Biochemist: The target is small ribosomal subunit protein bS16 from Candidatus Desantisbacteria: MLKIRLRRVGGKNKPCYQLVLCDSRVSVRGKIIEKMGNFNPKLDPPLIGIKRERIDYWVKKGAKFSDRVESLLKKTSETTTGGLNEVAG

The starting design is a 93-residue minibinder: SDFDRLYERSRRLAQRILREYASPEDRRRFEELERRYMEDLGLSDSEAAAIISEMHDIVMQLGNDDAIEAMVLYMIYMILKREELRAAARAAQ

Backbone model:
């Protein structure tokens, strides 16, 4: 599955992120298909090499956010409440 | 466009994350900074950079790695969207 993700690439006290496109089906850690640029929130400019057209391209190909956050947002609370429905007795 | 849908989805996600993981004070401050950044397209480069730095400091306080990743992704999309808005504003003048 194609996912747009962040890799922390800065030193311990330097927040720097690399935006990557990964395919998590190919390997346990996800294979990096494209390195899409860097973000450093302490620099001016904070974005280096990140191109909107590359993000747009991969989103069109079905790339998604992190699965864990999307699962939380879908609020699949049925799985949580479904396991506890016995209370209705 | 596909990017606009991604940006809007990430913005809605960010609002929910702040409600769940940020203190009320940090959420209000993040939202204030976000509003200034997105609405004042004439900020100096140093003013805009300071806003991004402070927003990121707030994100680092969330205490959940998945939430932090989602918020940083949103910040990247927000910056790109602002660049688009600035370019559009310049072309309209």
């Amino acid at each position: 599955m194609l996912k747009i993700r962040l890799r922390r690439v800065g030193g311990k006290n330097k927040p720097c992120y690399q935006l990557v496109l990964c395919d998590s089906r190919v390997s346990v850690r996800g294979k990096i298909i494209e390195k899409m640029g860097n973000f450093n929130p302490k620099l001016d400019p904070p974005l280096i090499g990140i191109k909107r057209e590359r993000i747009d391209y991969w989103v069109k190909k079905g790339a998604k956010f992190s699965d864990r956050v999307e699962s939380l947002l879908k609020k699949t609370s049925e799985t949580t409440t479904g396991g506890l429905n016995e209370v209705a007795g | 466009s596909d990017f606009d849908r991604l940006y809007e989805r990430s913005r809605r996600l960010a609002q929910r994350i702040l409600r769940e993981y940020a203190s009320p004070e940090d959420r209000r401050r993040f939202e204030e900074l976000e509003r200034r950044y997105m609405e004042d397209l004439g900020l100096s480069d140093s003013e805009a950079a300071a806003i991004i730095s402070e927003m990121h400091d707030i994100v680092m306080q969330l205490g959940n790695d998945d939430a932090i990743e989602a918020m940083v992704l949103y910040m990247i999309y927000m910056i790109l969207k602002r660049e688009e808005l600035r370019a559009a504003a310049r072309a309209a003048q």

How does it sit?

Structural biologist: Helix 4 lies against target L6, F39 and L47, helix 1 against target V59, F65 and L73, and helix 3 around target P41. All structures here, and all verdicts on binding, are computed rather than measured.

Biochemist: The first step is L6I/A70L. Binder L6 touches target V59 and F65, while A70 grazes target V69.

Structural biologist: Predicted affinity rises, making this the parent sequence. I6 keeps both partners, and L70 rests against target F65 and V69. The larger residue may fill hydrophobic space, though neither mutation is tested alone.

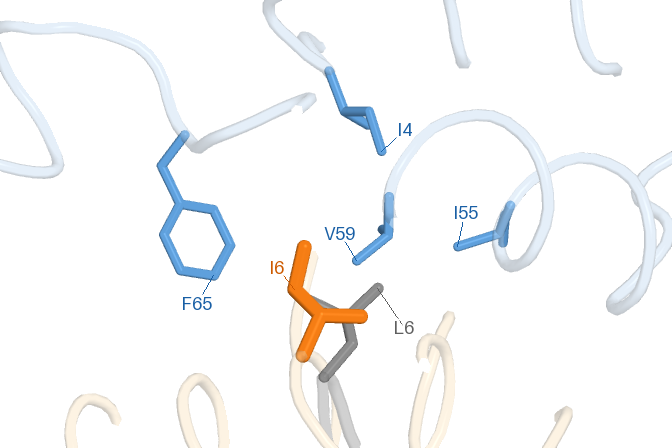
L6I near target V59 and F65, with the old side chain gray, the new one orange and target residues blue. The close-ups each come from a single predicted structure, whose polar contacts are dashed; only those that persist from model to model count as bonds in the text.

Biochemist: Next comes S10V/L13A/E83R. S10 meets target F65, L13 meets target F65 and L73, and E83 brushes target L47.

Structural biologist: It ranks better, and all three carry forward. V10 and A13 make only glancing contacts, but R83 lies against target L47 and binder E69 gains a hydrogen bond to target S66. The helices may settle differently.

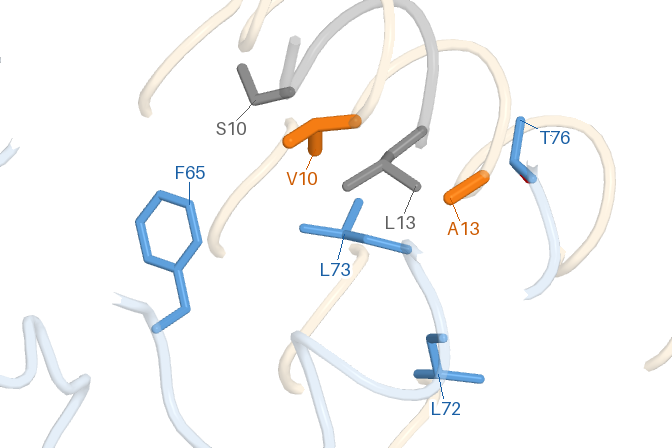
L13A and S10V near target F65, L72, L73 and T76.

Biochemist: And F3L/R9Q? In the parent sequence, F3 leans on target R52 and R9 on target L73.

Structural biologist: Predicted affinity falls sharply. L3 still reaches R52, while Q9 only skims target L73 and S77. An aromatic ring may suit arginine's flat charged group better than leucine does.

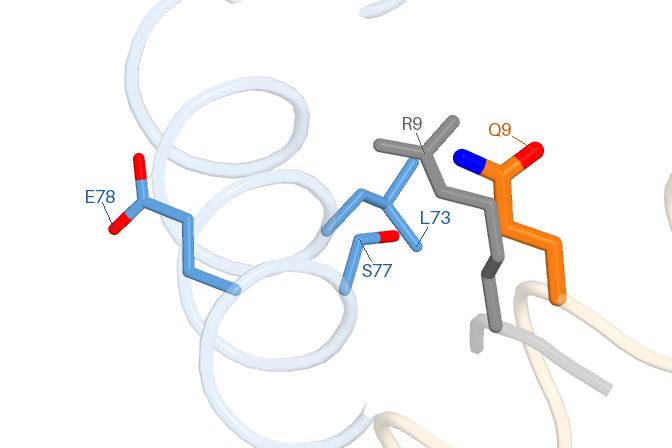
R9Q near target L73, S77 and E78.

Biochemist: What about I6E/R9F? I6 sits against target V59 and F65, R9 against target L73.

Structural biologist: That ranks far worse. E6 loses F65, and F9 hardly reaches L73. Putting a charge on a hydrophobic patch is a likely cost.

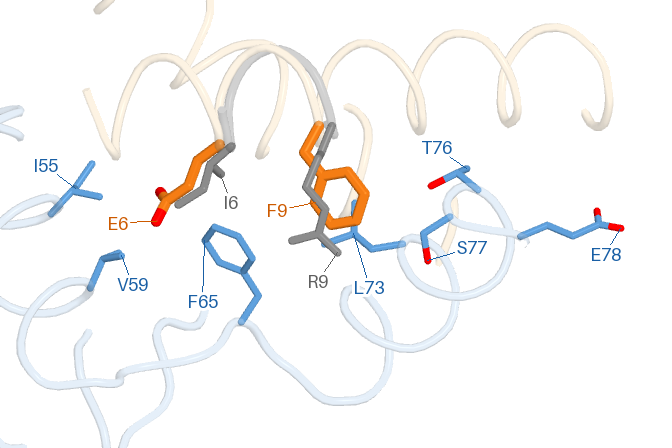
I6E and R9F near target V59, F65 and L73.

Biochemist: Then E8F/I76V. E8 has no stable partner, and I76 contacts target F39, L47 and I50.

Structural biologist: Predicted affinity holds steady, so the parent sequence stays. F8 finds no partner either. V76 keeps those contacts and adds target L6, suggesting a smaller hydrophobe suffices.

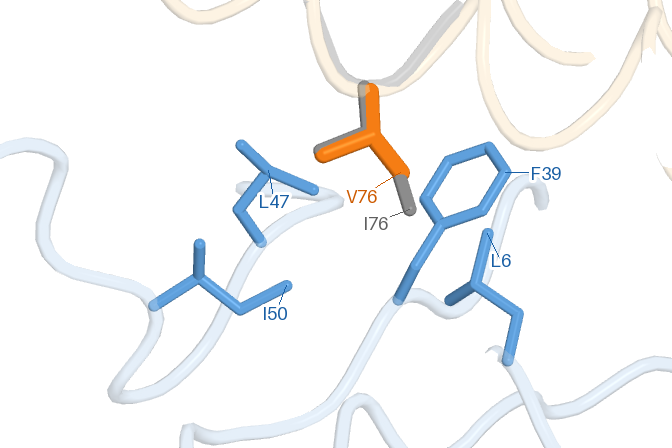
I76V among target L6, F39, L47 and I50.

Biochemist: How does F3L/E8T fare? F3 rests on target R52, and E8 makes no lasting contact.

Structural biologist: Far worse in the ranking. L3 remains on R52 and T8 stays free, so the contacts don't explain it. Two large drops now share F3L, which casts suspicion on losing the ring.

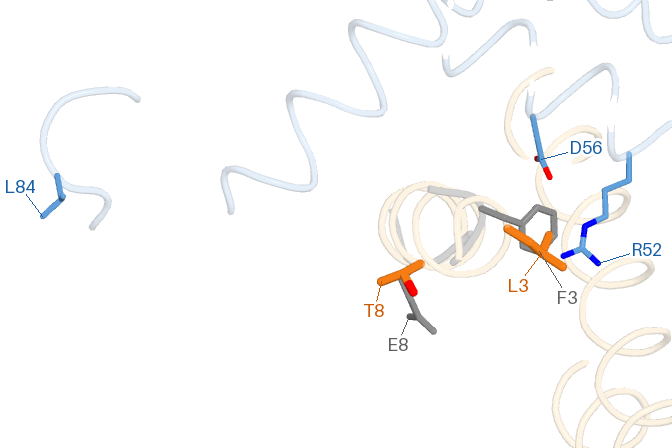
F3L and E8T, with target R52, D56 and L84.

Biochemist: Now A49D/Y77D/L80Y. A49 adjoins target D44, Y77 touches target F65, and L80 touches target L47 and I50.

Structural biologist: Predicted affinity falls a long way. D49 puts negative charge beside D44, D77 loses contact, and Y80 shifts to target R52. Repulsion and lost hydrophobic packing could both contribute.

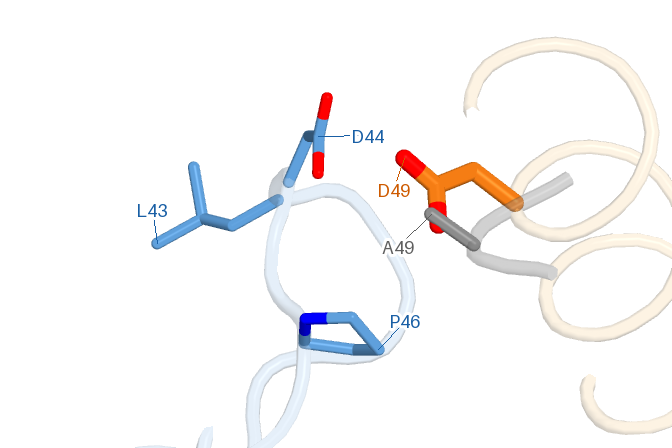
A49D near target L43, D44 and P46.

Biochemist: Take M38I/S53A/H56F. M38 has no steady partner and S53 hydrogen-bonds to target K42. H56 contacts target P15, Y17 and P41, with a hydrogen bond to Y17.

Structural biologist: The ranking is about level, and none is kept. I38 stays free, while A53 and F56 retain their neighbours without the hydrogen bonds. Packing may matter more here.

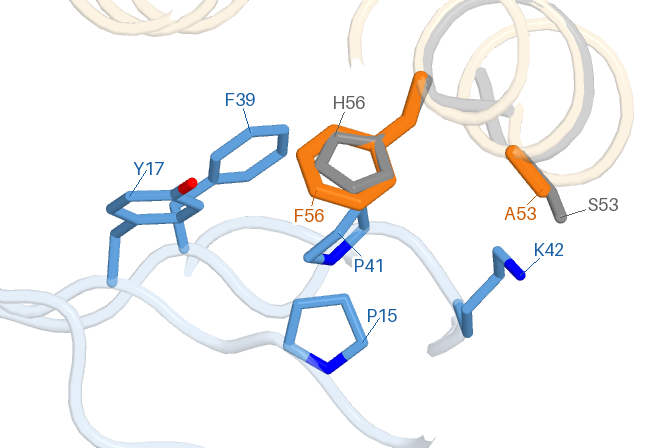
H56F and S53A near target P15, Y17, P41 and K42.

Biochemist: What of D2E/F3Y/E8Y? D2 grazes target K60, F3 lies on target R52, and E8 is unengaged.

Structural biologist: It ranks much worse. E2 meets K60, Y3 meets target R52 and D56, and Y8 stays free, leaving the drop unexplained. If position 3 is responsible, it needs phenylalanine specifically, not just a ring.

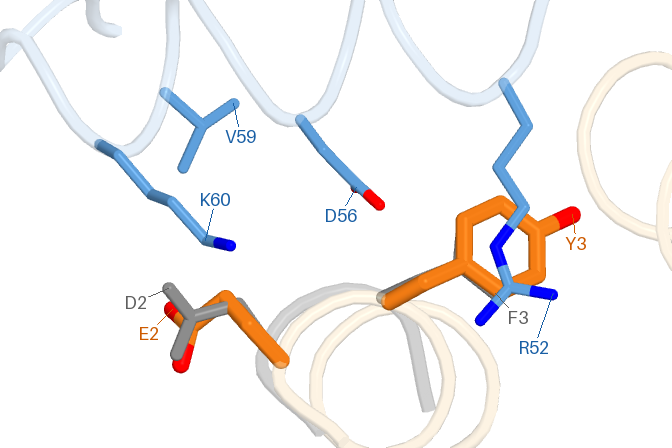
F3Y and D2E near target R52, D56 and K60.

Biochemist: And V10I/S53A? V10 brushes target L73, and S53 has its hydrogen bond to target K42.

Structural biologist: Predicted affinity is essentially unchanged, so neither stays. I10 settles against target F65 and L73, while A53 skims target P41 and K42. Again the serine's bond looks dispensable.

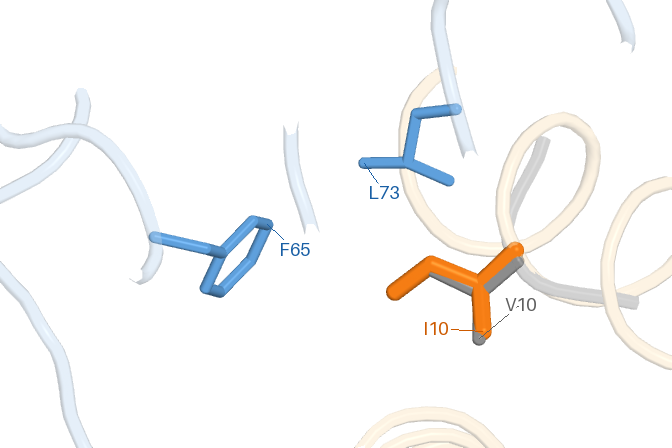
V10I beside target F65 and L73.

Biochemist: Next is L80E/R83M. L80 contacts target L47 and I50, and R83 also meets L47.

Structural biologist: Predicted affinity falls steeply. E80 keeps only I50, and M83 has no stable contact. Both replacements of L80 give up L47, so covering that hydrophobic residue probably matters.

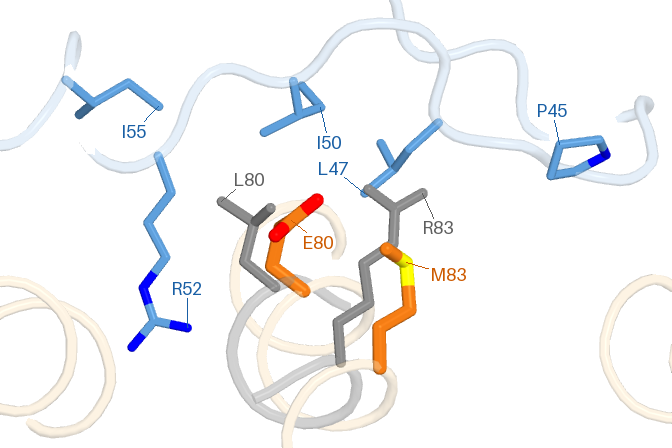
L80E and R83M near target L47, I50 and R52.

Biochemist: Consider I6L/E69T. I6 touches target V59 and F65, while E69 hydrogen-bonds to target S66 and lies against target V69.

Structural biologist: This ranks worse. L6 keeps only F65, and T69 keeps V69 but loses the hydrogen bond, perhaps being too short. Either loss could be responsible.

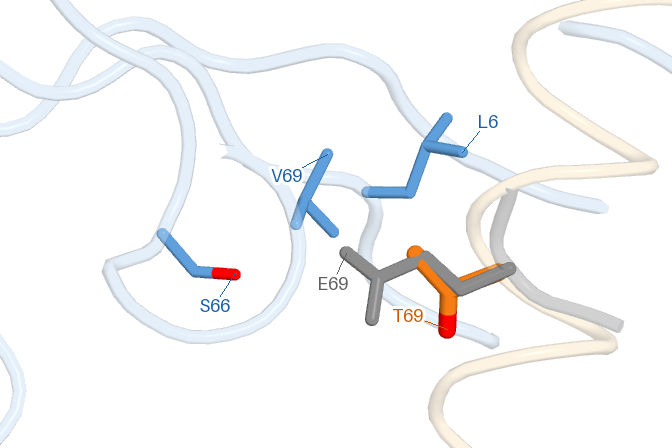
E69T near target L6, S66 and V69.

Biochemist: How about V10S/R11E/R16E? V10 grazes target L73 and R11 is free. R16 hydrogen-bonds to target L72's backbone and rests on target K75.

Structural biologist: Predicted affinity falls. S10 still grazes L73 and E11 stays free, but E16 trades those contacts for target T76. Glutamate cannot donate a hydrogen bond to a backbone carbonyl, which may contribute.

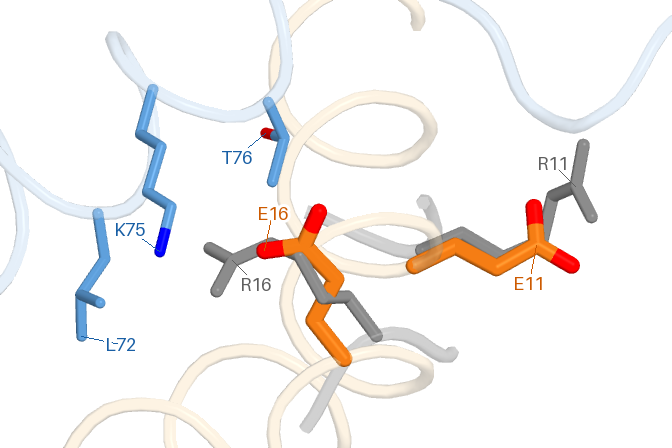
R16E and R11E, with target L72, K75 and T76.

Biochemist: Then R9K/R12A, where R9 lies on target L73 and R12 on target T76.

Structural biologist: It ranks about the same, leaving the parent sequence in place. K9 and A12 touch those residues only lightly, so close packing there seems optional.

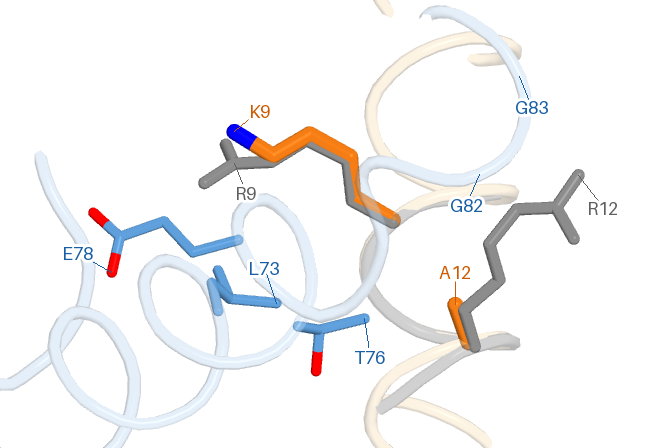
R9K and R12A near target L73, T76 and E78.

Biochemist: And M60E/M71F? M60 skims target R8 and Y17, and M71 has no steady target contact.

Structural biologist: Predicted affinity rises, and this becomes the parent sequence. E60 forms a salt bridge with R8, and binder E69 gains a hydrogen bond to target L6's backbone. Charge pairing is a plausible reason, though F71, still without a target partner, could help indirectly.

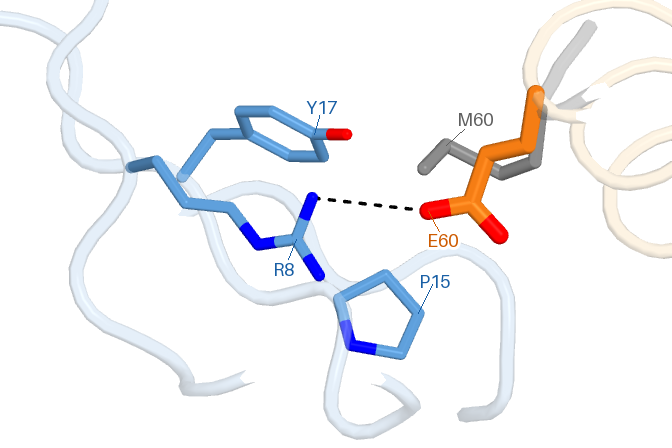
M60E near target R8, P15 and Y17.

Biochemist: What about A13L/R16F/E69L? A13 brushes target L72, L73 and T76. R16 hydrogen-bonds to target L72 and T76, and E69 to target L6 and S66.

Structural biologist: It ranks worse. L13 packs more closely, but F16 loses contact and L69 turns to target Y17. The lost hydrogen bonds probably outweigh the added packing.

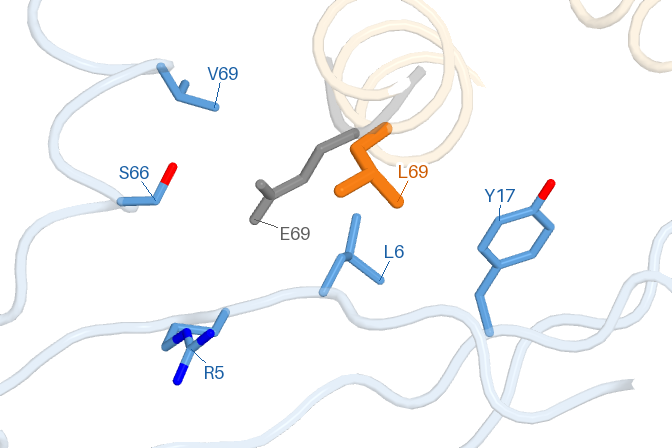
E69L near target L6, Y17, S66 and V69.

Biochemist: Which design is best overall?

Structural biologist: The one carrying L6I/S10V/L13A/M60E/A70L/M71F/E83R. It ranks far better than the start, with a confidently predicted interface: SDFDRIYERVRRAAQRILREYASPEDRRRFEELERRYMEDLGLSDSEAAAIISEMHDIVEQLGNDDAIELFVLYMIYMILKRRELRAAARAAQ

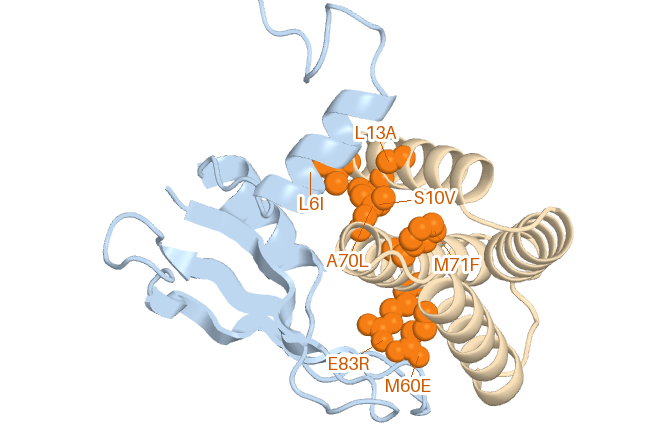
The final complex, with the target pale blue, the binder pale orange and side chains that differ from the start as orange spheres.

Biochemist: So what does this target want from a binder?

Structural biologist: The predictions favor hydrophobic coverage with well-placed polar groups, although mutations came in combinations, so each assignment is an inference. On helix 1, they favor F3 against target R52 and I6 against target V59 and F65. On helix 4, they favor L70 near target L72, isoleucine or valine at 76 against target F39, and L80 on target L47.

Among polar residues, they favor E60 opposite target R8, E69 bonding to target S66 and L6's backbone, and R16 bonding to target L72's backbone. Binder positions 53 and 56 seem to tolerate nonpolar replacements. They disfavor replacing F3, putting acids on the hydrophobic patches at binder positions 6 and 80, and placing negative charge beside target D44.